Redesigning a nanobody against a fungal lipid transfer protein

The target is a phosphatidylglycerol/phosphatidylinositol transfer protein from the Agaricales, an order of mushroom-forming fungi. The site of interest lies mostly on beta strands, with contributions from nearby loops and a short stretch of helix.

Target sequence: MKFTALFSLLSVAATVTAQNIALSFPTANATVTAGQNTTVQVSFPNSLTSVQHVSLVISLASCGQANECPSSAYETLGTPMYVGGFDPQYHESALPPYQNFSVQIPEGTAEGTNLLTVAHFMLLGASFVPILDFSNATVYATSA

Starting nanobody (VHH): EVQLVESGGGLVQAGGSLRLSCVASGITGGLLAMAWYRQPPGNERDWVATIFLDVTNYADSVKGRFTVSRDNAKNTLYLQMNSLEPEDTATYYCWDLVRKIWGQGTLVTVSS

Predicted starting complex, target first:
């Protein structure tokens, strides 16, 4: 008589792919004000593989009144607040390199929960492997 | 279900041109980030070109000869290939960097 042991430890291994950016600011549920600037801090840890930073997009999308944020934010980035380069620098010797962006929250931003998404396009290594990476945070938008 | 379908491949003489298309169906958003890869006979897939928003990048072997573009109204990715060489013979695949799906491929054969 043989009992089959179920092995289910390797679930969600696809979510372990390297995430090369981290969104340090804003933190989850930080308050932002429509029409005003806020700081977005994007970190990029050092790695053994060379990286060409090609472009970065910072965007904002409404989660609606039921706080149901887009489940595939990557398909609906919302309103871009920054489109440009990414040049992270060391500032504190104990922390990874980062860049701060001062972005204006659009004046028409819906009050309540919004999803702030950073999309980072880069080329990895001598083979120039194209990678698109995402990091996001929910923020609470208020009127000015 | 999201699907990518390439077309426009075929037989062409060296120095000729082809335009490949990749049509996306079943998507609810646009084509944010797309790439072309190619697989020469008996070899691994090699990166050819990428488009992210309006930023394009190319492998050194195709710079100046190939142009990637996109028509979001038609959910279509293009690869214009000029000055084709026999070394460009391959099956060409489109790749959605966001959704992580491949097309089925279209064969390009460049004869000397």

All structures and binding outcomes here are computed rather than measured. Residues are numbered sequentially along each chain, without an antibody numbering scheme. Each candidate is made from, and compared with, the best design so far, called the template.

The first candidate carries p.Val55Phe in the binder's CDR2 loop, which in this model appears to leave it worse at binding the target. Phenylalanine adds a large ring, but neither the starting design nor this variant has a reliable bound pose, so contacts cannot explain the loss.

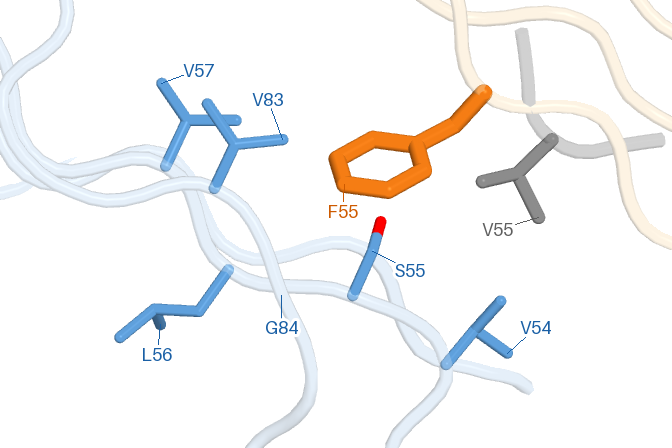
The p.Val55Phe substitution near target Ser55, Val57 and Val83, with the old side chain in gray, the new one in orange and target residues in blue. Each close-up shows one of several predicted models, with close polar atoms joined by dashes; some don't hold up in repeat predictions, and the text doesn't count them.

One would expect the p.Asn57Ser + p.Leu97Asn variant to bind more weakly than the template. It shortens a polar side chain in CDR2 and makes a hydrophobic one in CDR3 polar. The pose is uncertain, and neither substitution can be singled out.

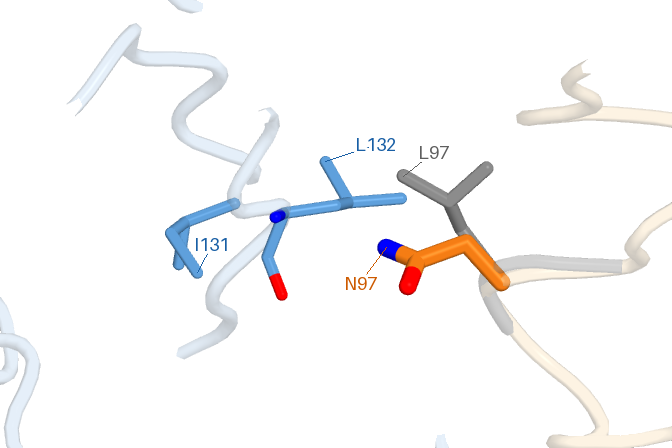
The p.Leu97Asn substitution beside target Ile131 and Leu132, with the old binder overlaid on the new pose.

In CDR1, p.Gly30Asn + p.Leu32Asn probably leaves the binder holding on less tightly, according to the prediction. Losing either glycine's flexibility or leucine's hydrophobic surface could matter, but there is no dependable structure to decide between them.

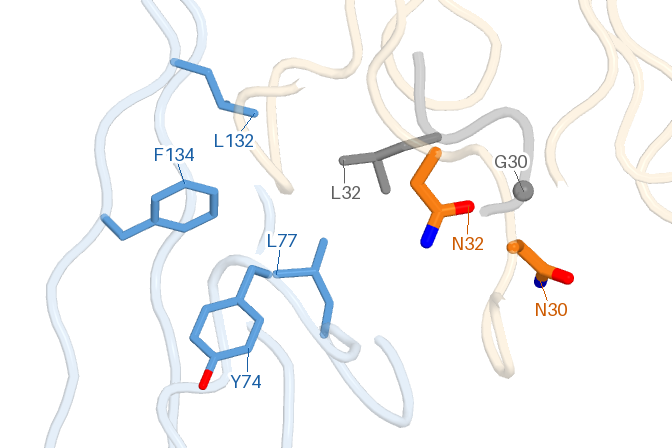
The p.Gly30Asn + p.Leu32Asn pair with target Tyr74, Leu77, Leu132 and Phe134.

In this model, p.Arg99Lys in CDR3 appears to leave binding no better or worse. The swap preserves a positive charge, which may be why it is tolerated, though the binder's placement remains unclear. The template keeps its arginine.

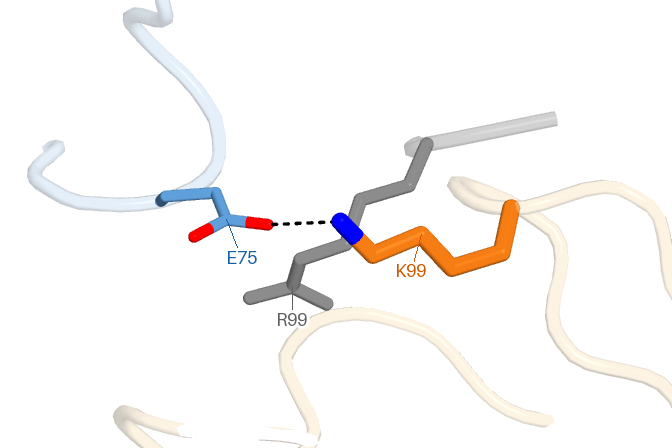
The p.Arg99Lys substitution beside target Glu75.

One would expect p.Phe52Tyr, in CDR2, to give weaker binding than the template. The only addition is a hydroxyl on the ring. Such a group is costly to bury without a hydrogen-bond partner, although no trustworthy pose shows whether that happens here.

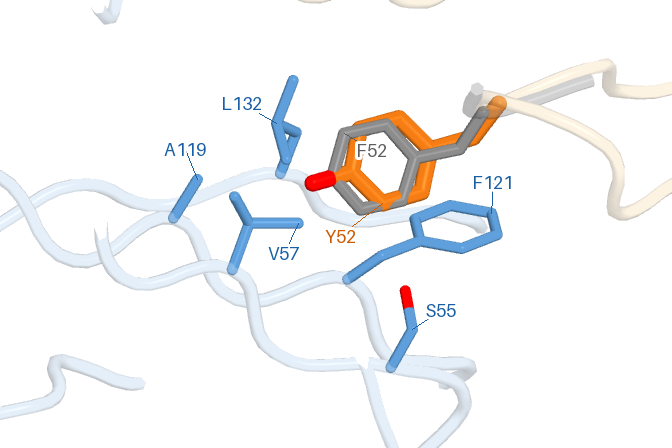
The p.Phe52Tyr substitution among target Val57, Ala119, Phe121 and Leu132.

At the same position, p.Phe52Glu probably loosens the modelled binding. A charged carboxylate replaces the ring, again without reliable contacts to inspect. Taken with the tyrosine result, this suggests that binder position 52 prefers a nonpolar side chain.

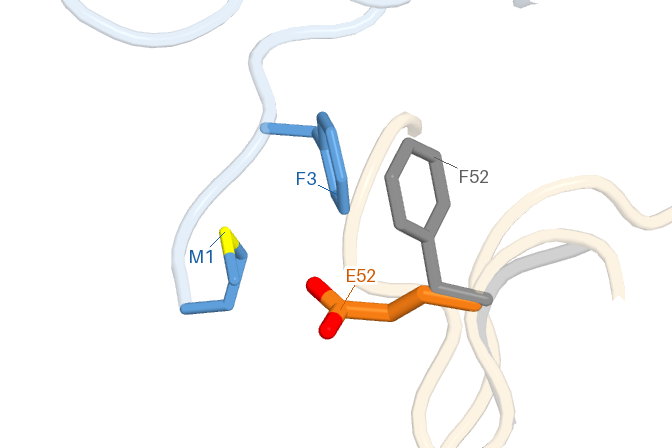
The p.Phe52Glu substitution with target Met1 and Phe3, with the old binder overlaid on the new pose.

Back in CDR1, p.Leu32Lys appears to make a worse binder in this model. The pose is unresolved, but both candidates that put a polar residue here have lost ground, hinting that leucine's hydrophobicity is useful.

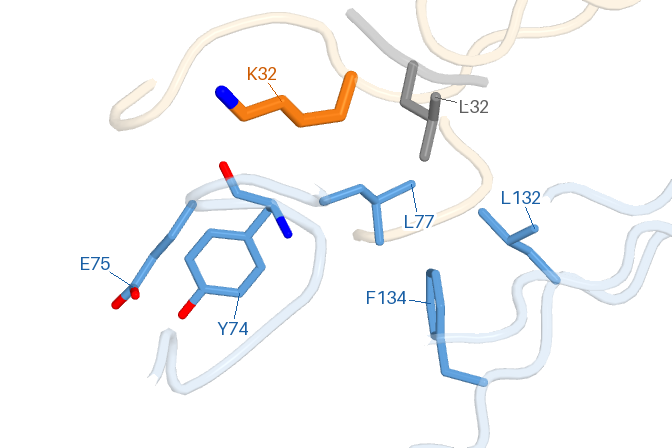
The p.Leu32Lys substitution near target Tyr74, Glu75, Leu77 and Phe134.

One would expect the p.Gly29Ser variant to bind about as tightly as the template. CDR1 seems to accept a small polar side chain here without benefit, and no clear pose emerges. The starting design remains the template.

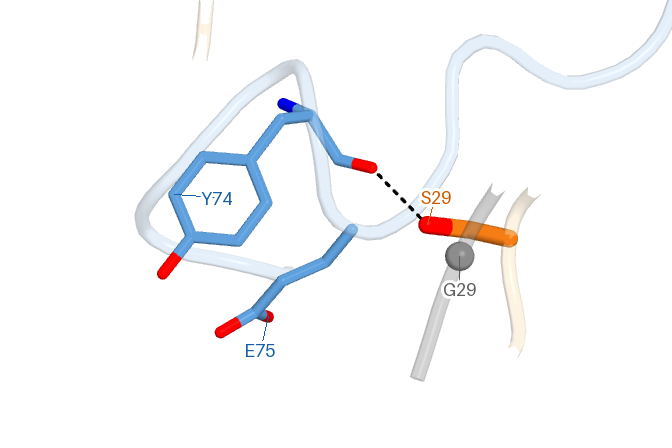
The p.Gly29Ser substitution near target Tyr74 and Glu75.

Spanning CDR1 and CDR2, p.Thr28Ile + p.Phe52Tyr probably weakens the predicted binding. The tyrosine is already unfavorable alone, and a more hydrophobic residue at binder position 28 does not rescue it. With the pose still in doubt, the isoleucine's own effect is unknown.

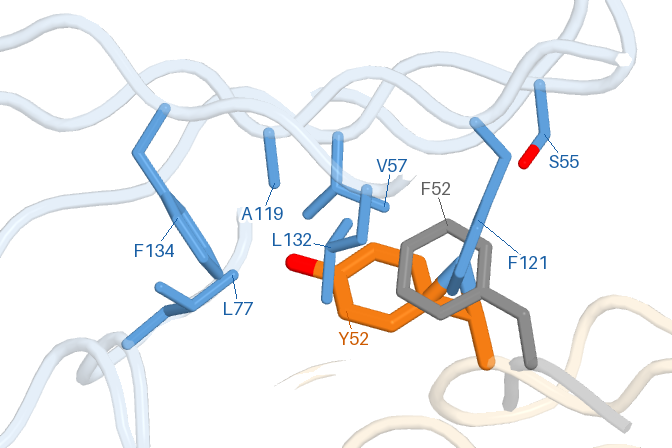
The p.Phe52Tyr substitution with target Val57, Leu77, Phe121, Leu132 and Phe134.

In this model, the CDR2 pair p.Thr50Ala + p.Val55Phe appears to leave the binder better at binding the target. Where the template has no reliable placement, this candidate has defined contacts: binder Ala50 rests against target Pro130, and binder Phe55 lies on target Ser55 and Val83.

Since p.Val55Phe alone is unfavorable, the gain seems to depend on p.Thr50Ala, either by itself or together with the ring. Perhaps trimming the branched, polar threonine lets the binder sit close to the proline. Alanine is not tested alone, so this remains an inference. Both substitutions enter the template.

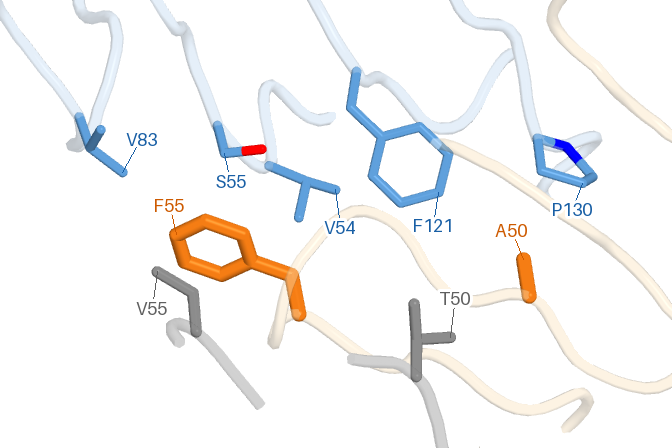
The p.Thr50Ala + p.Val55Phe pair with target Ser55, Val83, Phe121 and Pro130.

One would expect the p.Ala33Leu + p.Ala50Gln variant to bind far more weakly than the template. Beforehand, Ala33 in CDR1 just grazes target Leu132 and binder Ala50 sits on target Pro130. Afterward, the model can no longer place the binder with confidence. Both replacements are larger, so crowding is a plausible cause, though either could be responsible. The alanines stay.

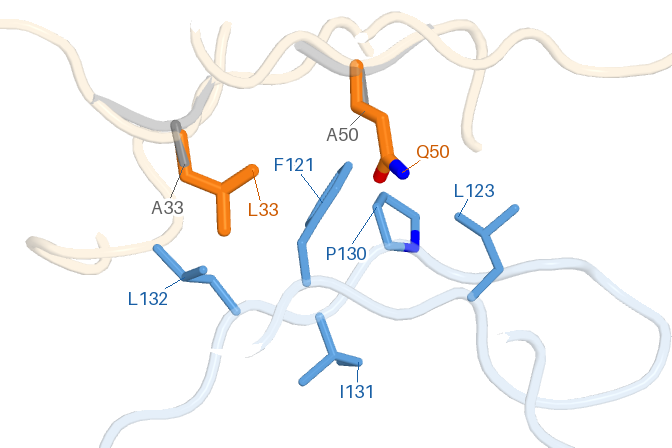
The p.Ala33Leu + p.Ala50Gln pair near target Phe121, Pro130 and Leu132, with the variant overlaid on the earlier design's pose.

In CDR3, p.Leu97Ala probably leaves the modelled binding much looser. The leucine nestles against target Phe121, Pro130, Ile131 and Leu132, whereas the alanine variant has no dependable pose. A lone methyl group is presumably too short to cover this hydrophobic patch, and the template keeps its leucine.

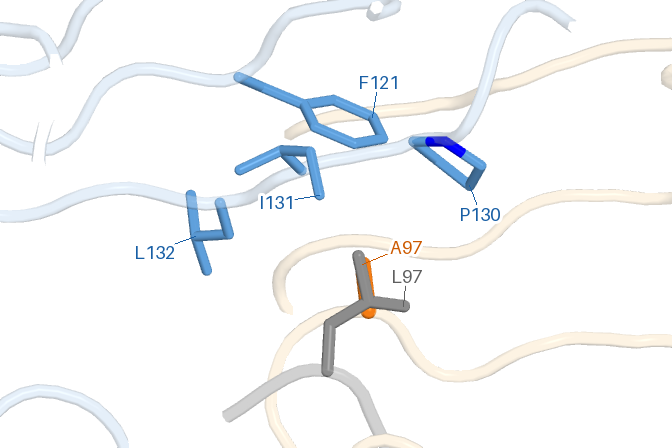
The p.Leu97Ala substitution beside target Phe121, Pro130, Ile131 and Leu132.

In this model, p.Leu53Phe + p.Asn57Met in CDR2 appears to improve binding. Binder Leu53 only brushes target Val57 and Val83, while the phenylalanine settles against both and reaches target Pro80. Binder Met57 meets the same target residues as the asparagine it replaces, Val54 and Leu123, with a less polar side chain. Either change could suit these nonpolar surfaces, and their shares cannot be separated. Both are carried forward.

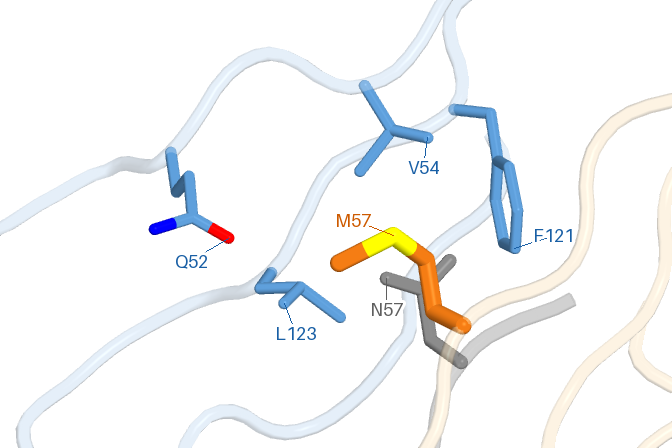
The p.Asn57Met substitution near target Gln52, Val54, Phe121 and Leu123.

One would expect the p.Arg99His variant to bind much more weakly than the template. Arg99 in CDR3 lies against target Glu75 and forms a salt bridge with it. Histidine makes only a glancing contact with target Tyr74, and the neighboring binder Val98 loses its own contact with Glu75. Histidine is shorter and mostly uncharged at neutral pH. Given that lysine is tolerated in the starting design, the position seems to need both reach and positive charge. Arginine stays.

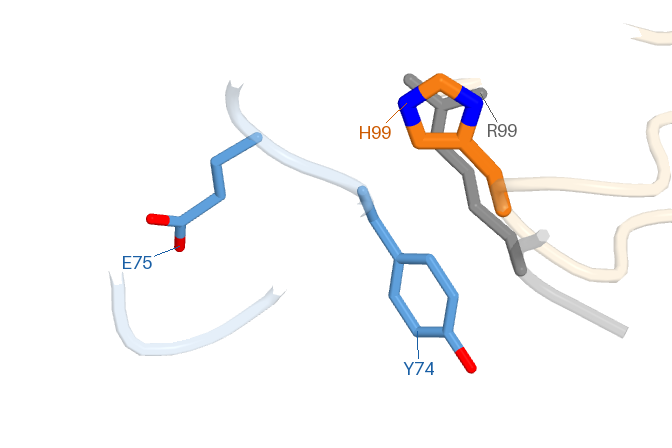
The p.Arg99His substitution beside target Tyr74 and Glu75.

In CDR2, p.Met57Glu probably leaves the binder holding on far more tightly, according to the prediction. Glutamate keeps the methionine's contacts with target Val54 and Leu123 and adds one with target Phe121. It has no salt bridge or hydrogen bond to the target, so the contacts do not fully explain so large a gain. One possibility is that its methylene groups rest on the nonpolar surface while the carboxylate stays in water. This candidate becomes the template.

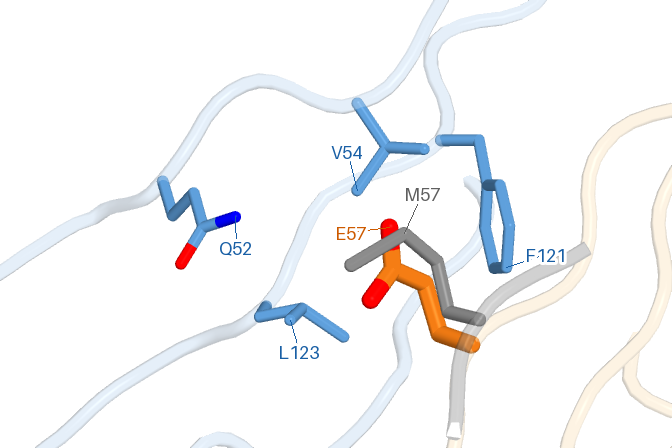
The p.Met57Glu substitution near target Gln52, Val54, Phe121 and Leu123.

The best design overall is the starting nanobody with p.Thr50Ala + p.Leu53Phe + p.Val55Phe + p.Asn57Glu, all in CDR2. It is predicted to bind far better than the start, and its interface is modelled with confidence.

Final sequence: EVQLVESGGGLVQAGGSLRLSCVASGITGGLLAMAWYRQPPGNERDWVAAIFFDFTEYADSVKGRFTVSRDNAKNTLYLQMNSLEPEDTATYYCWDLVRKIWGQGTLVTVSS

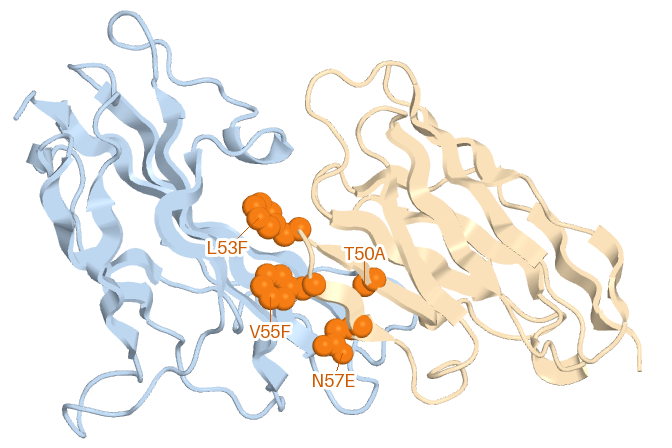
The whole final complex, with the target in pale blue, the binder in pale orange and the side chains that differ from the start as orange spheres.

The predictions favor a binder that covers the target's hydrophobic strands with aromatic rings from CDR2. Binder Phe52 lies on target Val57, Ala119, Phe121 and Leu132, binder Phe53 on target Val57, Pro80 and Val83, and binder Phe55 on target Ser55, Val83, Gly84 and Phe121. Alongside them, the favored design has a small alanine at position 50, against target Phe121 and Pro130. At binder position 57, glutamate is preferred to methionine despite its nonpolar neighbors.

Around this center, hydrophobic side chains extend the interface. Binder Leu32 meets target Leu77 and Phe134, binder Leu97 meets target Ile131 and Leu132, and binder Val98 meets target Tyr74, Glu75 and Phe134. The framework's Trp47, never varied here, rests on target Phe128 and Pro130 and hydrogen-bonds to the backbone of target Ser127 and Phe128. Binder position 99 seems to want a long, positively charged side chain to pair with target Glu75.

On the binder, the predictions argue against adding polarity at positions 32 and 52, shrinking Leu97, enlarging Ala33 and Ala50 together, or trading Arg99 for histidine.